Mutational analysis of a minibinder against an AlpA family transcriptional regulator

The target is an AlpA family transcriptional regulator from Nitrosomonadales.

Target sequence: MQSNLLQSVPAHGQQHQVIDYLITRKTVEKLSGLSRATIYRLIKAGKFPRPLSIGSGAVRWRQSDVVAWQQSLSATV

Starting binder sequence: SLLKLPKKRPTEKEARELLVDFVDAALDRGETNVDNVIDDFMDWAKENAAGGGYTDDQLDRLFFSEEEIEMVLRAGDEVWAKVKAARQ

Structure prediction before any mutation:
């Protein structure tokens, strides 16, 4: 008698809860308030999420990664 | 003044020469953040190289791999420092 607890895996019913947006560099700039140069400086320092390759040299970010970065920020004093 | 962009990616030497003009103009405008100047240079280079009609992805693939962006960041920082020092 096994519970079907993993039904949530096929349960994309709300889709916004399972599907993450892949956003462009321009959108990352708008959402983060960072310029392209600053984004890449932080990526190199390990302080901003790296983009994903989607083929042919094109890159995107997961929106949730950028949001997690925003939530990790500390207020300055 | 506008500079004609070469048909291929600028070498590090070419980028440094072009960046002097961008940094000088930005400092005249009161810019304080070198990253804005570097972004302006990269946007200018992409727009002029392609002649229009290309997506940002296509232009980025042609002109600014991760290695090229690292080169442009380094060049921009060094030119920024040199031009600021020369103005004092």

All structures and binding outcomes described here are computed predictions, with no affinity measurements behind them.

(1) D56E lengthens an aspartate in binder helix 3 that forms a salt bridge with target R25. Predicted binding is essentially unchanged, and the starting sequence remains the working design. E56 keeps that bridge and adds one to target K26. Meanwhile, target R36 gains a hydrogen bond with the backbone of binder F64 but loses its bridge to binder D43, so the changes may offset one another.

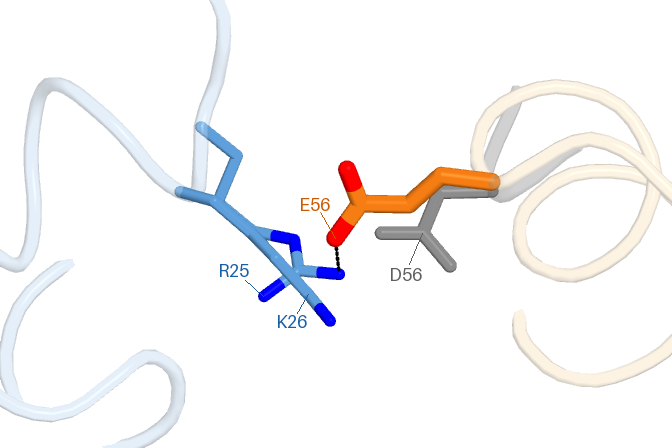
D56E beside target R25 and K26, with the old side chain gray, the new one orange and target residues blue. In every panel, a dashed line is a polar contact in that particular model; some don't hold up in repeat predictions, and the text doesn't count them.

(2) D57I+R61Y+L73Y alters binder helices 3 and 4. D57 touches target A58 and pairs with target R60, R61 rests against target G57, and L73 lies against target A37 and R41. The mutant is expected to be a much weaker binder and is dropped. It has no reliably modelled bound position. A lost salt bridge or crowding by the rings could be responsible, but the effects cannot be separated.

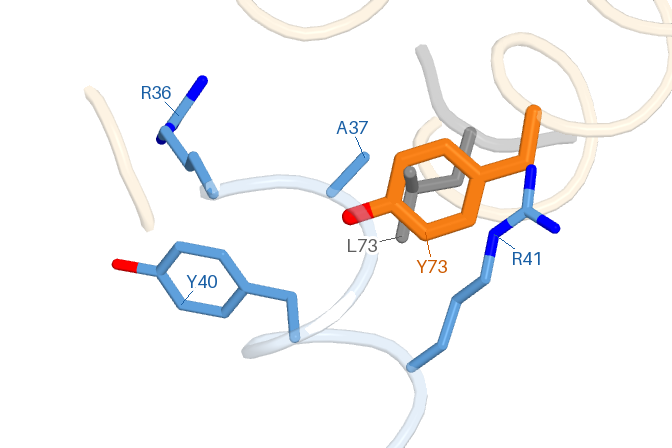
L73Y with target R36, A37, Y40 and R41.

(3) I38Y+D57W+L73W places aromatic rings at binder positions 57 and 73 and at I38, a helix 2 residue touching target A37. The combination is predicted to weaken binding greatly and is set aside. How it would dock is uncertain. Both I38 and L73 meet target A37, so larger side chains may hold the helices away from it, although losing the acid at 57 could also contribute.

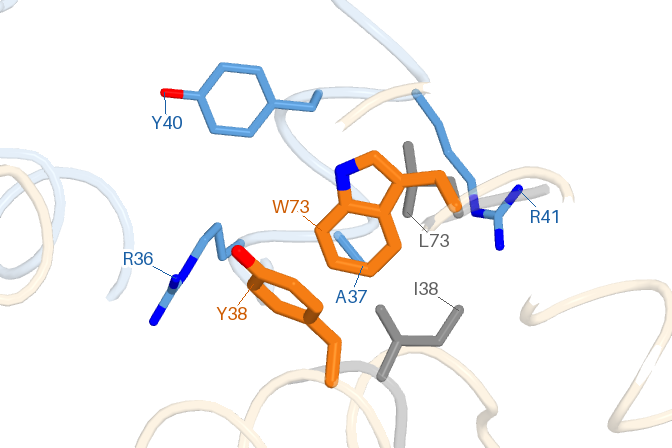
L73W and I38Y laid onto the earlier design's pose, with target R36, A37, Y40 and R41.

(4) E66D shortens a glutamate in binder helix 4 that pairs with target R50. The mutant is a comparable predicted binder, and the working design keeps E66. D66 loses the salt bridge and only grazes target Y40. That particular bridge therefore seems dispensable, at least while the position stays negatively charged.

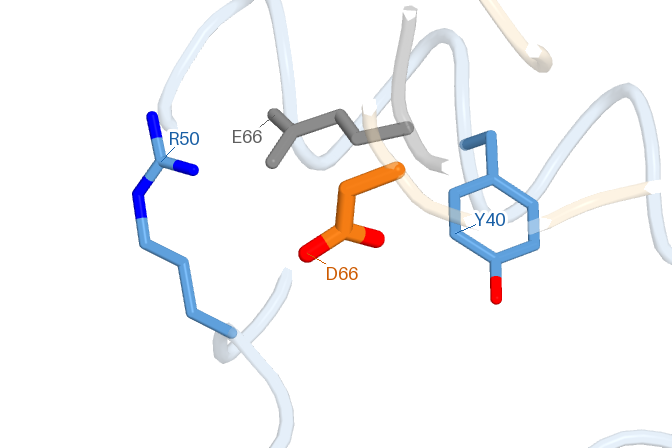
E66D with target Y40 and R50.

(5) E70F replaces a glutamate in binder helix 4 that only brushes target K44. The mutation is predicted to strengthen binding greatly and enters the working design. F70 lies against target Y40 and K44, and binder E66 now also touches Y40. Binder D39 trades its contacts with target R36 for a hydrogen bond to S35 and packing against A37. The gain probably comes from the phenyl ring covering the tyrosine ring and the hydrocarbon stem of the lysine.

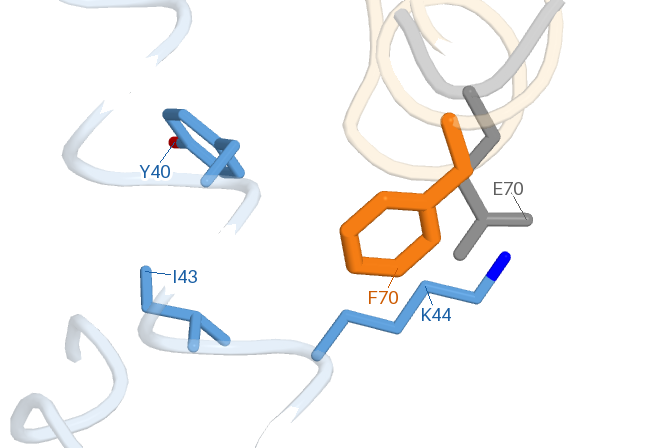
E70F with target Y40, I43 and K44.

(6) D60Y+I69V+F70R changes binder D60, a helix 3 residue now paired with target R25 and R36, together with I69, which touches target Y40, and F70, which touches target Y40 and K44. This is a far poorer predicted binder and is not retained. No dependable docking arrangement emerges. Plausibly, removing the acid and putting a positive charge beside target K44 are both costly, but no single mutation can be blamed.

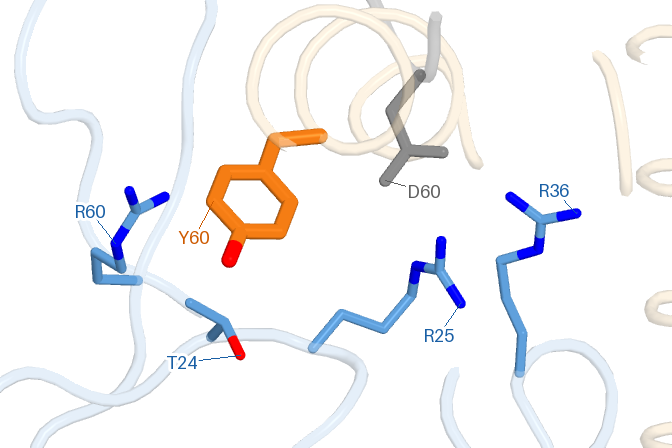
D60Y laid onto the earlier design's pose, with target T24, R25, R36 and R60.

(7) I38W enlarges the binder helix 2 isoleucine that sits against target A37. Predicted binding falls sharply, so I38 stays. Despite its size, W38 makes only glancing contact with target A37 and R41. The broad, rigid indole apparently cannot settle where the compact isoleucine fits.

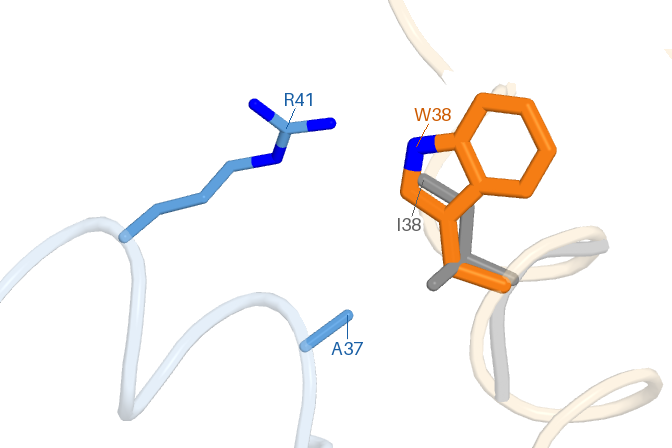
I38W with target A37 and R41.

(8) D60Q substitutes a neutral amide for the binder aspartate that bridges target R25 and R36. The mutant is expected to bind much more weakly and is discarded. Q60 forms neither salt bridge and merely skims target G57. Polarity alone seems insufficient beside these arginines, which probably need a countercharge.

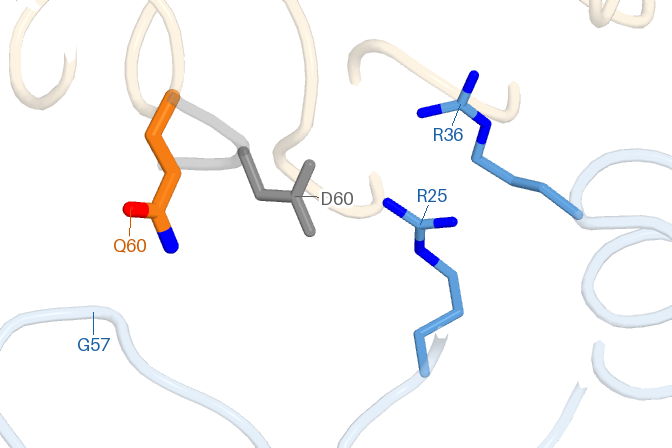
D60Q with target R25, R36 and G57.

(9) L73R introduces a charge in binder helix 4, where leucine now contacts target A37, Y40 and R41. It is predicted to weaken binding severely, and the working design is unchanged. The mutant cannot be placed on the target with confidence. Arginine is likely too long and polar for this spot, and target R41 may repel it.

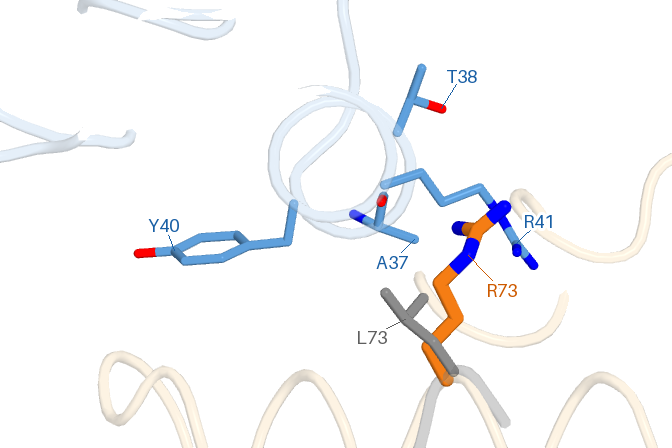
L73R laid onto the earlier design's pose, with target A37, T38, Y40 and R41.

(10) D39M replaces a binder helix 2 aspartate that touches target A37 and forms hydrogen bonds with its backbone and with target S35. The result is a much poorer predicted binder, so D39 is kept. M39 lies against target S35, R36 and A37 without those hydrogen bonds, and binder I38 loses contact with A37. Aspartate probably caps exposed backbone NH groups at the start of the target helix, a role that methionine fills poorly.

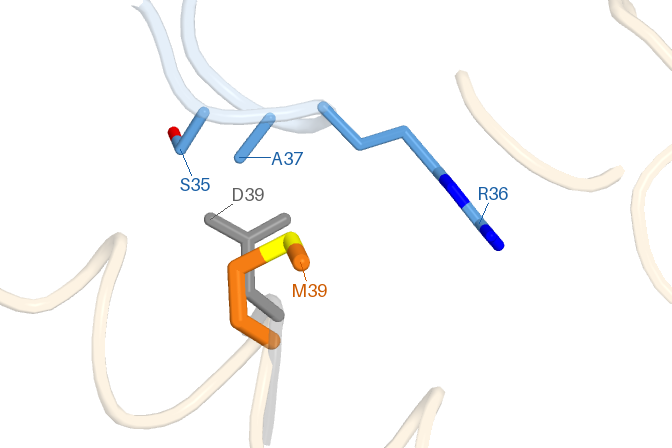
D39M with target S35, R36 and A37.

(11) E66R reverses the charge of the binder residue that touches target Y40 and pairs with target R50. Binding is expected to be far weaker, and the mutation is dropped. The modelled complex is too uncertain to assign contacts. Since aspartate is tolerated here without the bridge, repulsion from the basic target surface is a likelier cause than loss of the bridge itself.

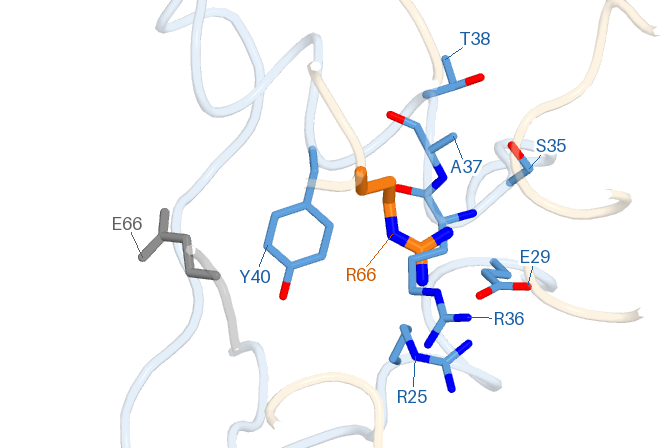
E66R laid onto the earlier design's pose, with target R25, E29, S35, R36, A37, T38 and Y40.

(12) L73Y, this time alone, exchanges the binder leucine lying against target A37, Y40 and R41. The mutant is expected to be a much weaker binder and is not carried forward. Its position on the target is unresolved. Tyrosine is uncharged yet fares like arginine, which suggests that the site has little tolerance for added bulk or polarity.

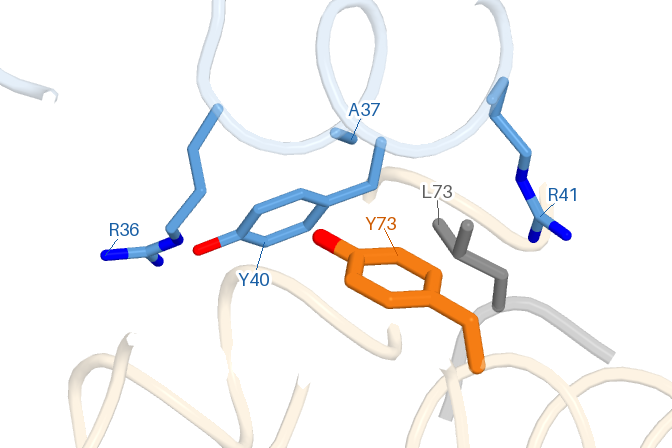
L73Y with target R36, A37, Y40 and R41.

(13) D60A removes the binder carboxylate paired with target R25 and R36. It is predicted to weaken binding greatly, so D60 remains. A60 scarcely reaches target G57, and binder R61 loses its own contact there, although binder D39 regains its contacts with target R36. A small residue and a longer amide give similar outcomes, pointing to the missing charge as the cause.

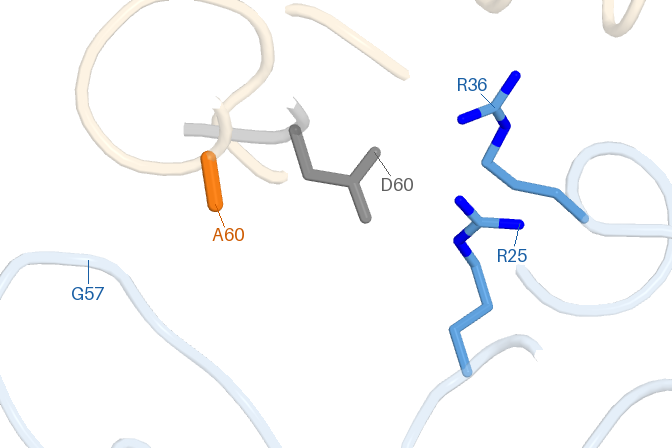
D60A with target R25, R36 and G57.

(14) D77L puts a hydrophobic residue in place of a binder helix 4 aspartate that forms a salt bridge with target R41. The mutant is a far poorer predicted binder and is set aside. L77 still touches R41, while binder E66 loses contact with target Y40. Nonpolar contact with this arginine appears to be a poor substitute for charge pairing.

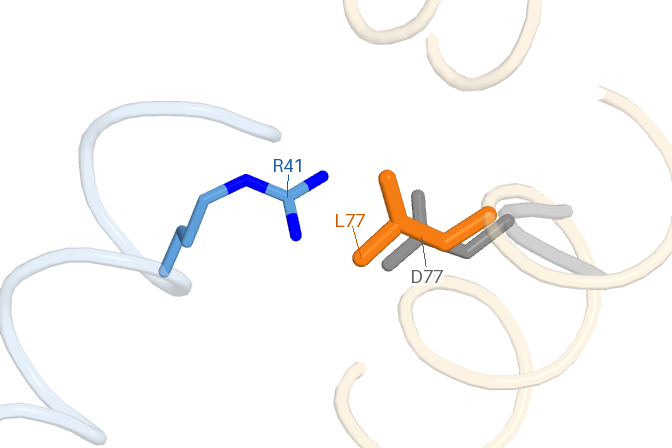
D77L with target R41.

(15) A45V+I69V+L73I makes conservative changes in binder helices 2 and 4. A45 has no consistent target contact, I69 touches target Y40, and L73 touches target A37, Y40 and R41. The mutant is a better predicted binder and becomes the working design. V45 still lacks a steady partner, V69 keeps Y40, and I73 keeps A37 and R41 but leaves Y40. Binder D39 regains packing and a backbone hydrogen bond with target R36, giving up its S35 bond and A37 packing. The contacts do not clearly explain the gain. The helices may seat more snugly, but no one mutation can be credited.

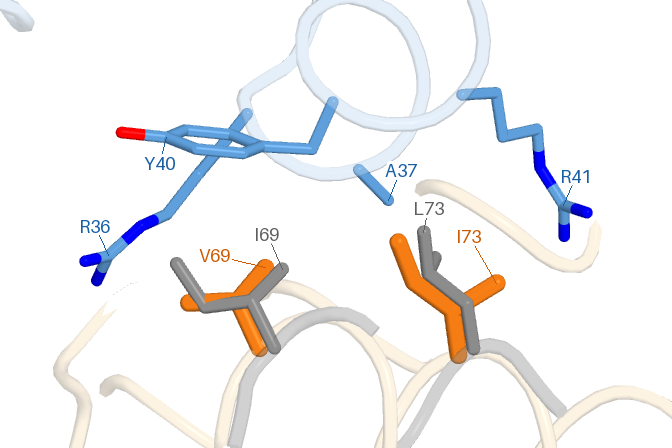
L73I and I69V with target R36, A37, Y40 and R41.

(16) E66Y replaces the binder glutamate that contacts target Y40 and R50. The mutation is predicted to weaken binding greatly and is not kept. Y66 spreads across target Y40, I43 and P51 but forms no salt bridge. Binder D39 recovers its hydrogen bond to target S35, and binder D57 loses contact with target A58. Together with E66D and E66R, this suggests that negative charge here matters more than extra packing.

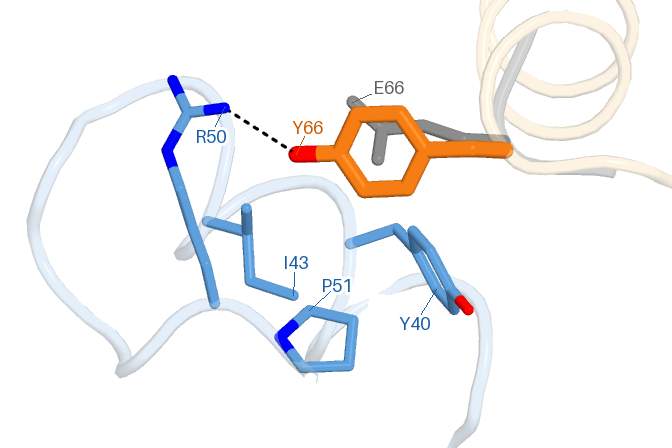
E66Y with target Y40, I43, R50 and P51.

The best design overall is mutant 15, which carries A45V+I69V+E70F+L73I and is expected to be a much stronger binder than the starting sequence. Its interface is modelled with confidence.

Final binder sequence: SLLKLPKKRPTEKEARELLVDFVDAALDRGETNVDNVIDDFMDWVKENAAGGGYTDDQLDRLFFSEEEVFMVIRAGDEVWAKVKAARQ

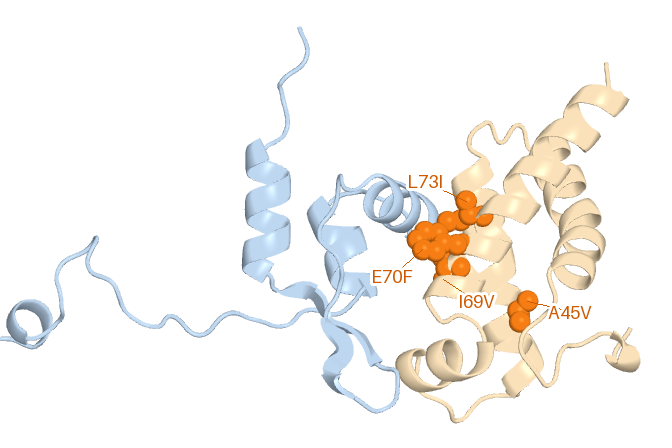
The final complex, with the target pale blue, the binder pale orange and the side chains changed by A45V+I69V+E70F+L73I as orange spheres.

The predictions favor a binder that meets this target's arginines with acidic side chains. Binder D60 pairs with target R25 and R36, and binder D77 with target R41. Binder position 66, near target R50, accepts either acid in the starting design, as does position 56, near target R25. Binder D39 adds hydrogen bonds to the target backbone at R36 and A37. Binder D35 and D57 also form salt bridges, with target R41 and R60 respectively, although neither is tested alone.

Alongside these charges, the predictions favor a closely fitted hydrophobic patch: phenylalanine at binder position 70 against target Y40 and K44, and compact aliphatic residues at binder positions 38, 69 and 73 around target A37, Y40 and R41. They disfavor large aromatics at binder positions 38 and 73, arginine at 66 or 73, and loss of the acid at 39, 60, 66 or 77, even when the replacement offers more packing.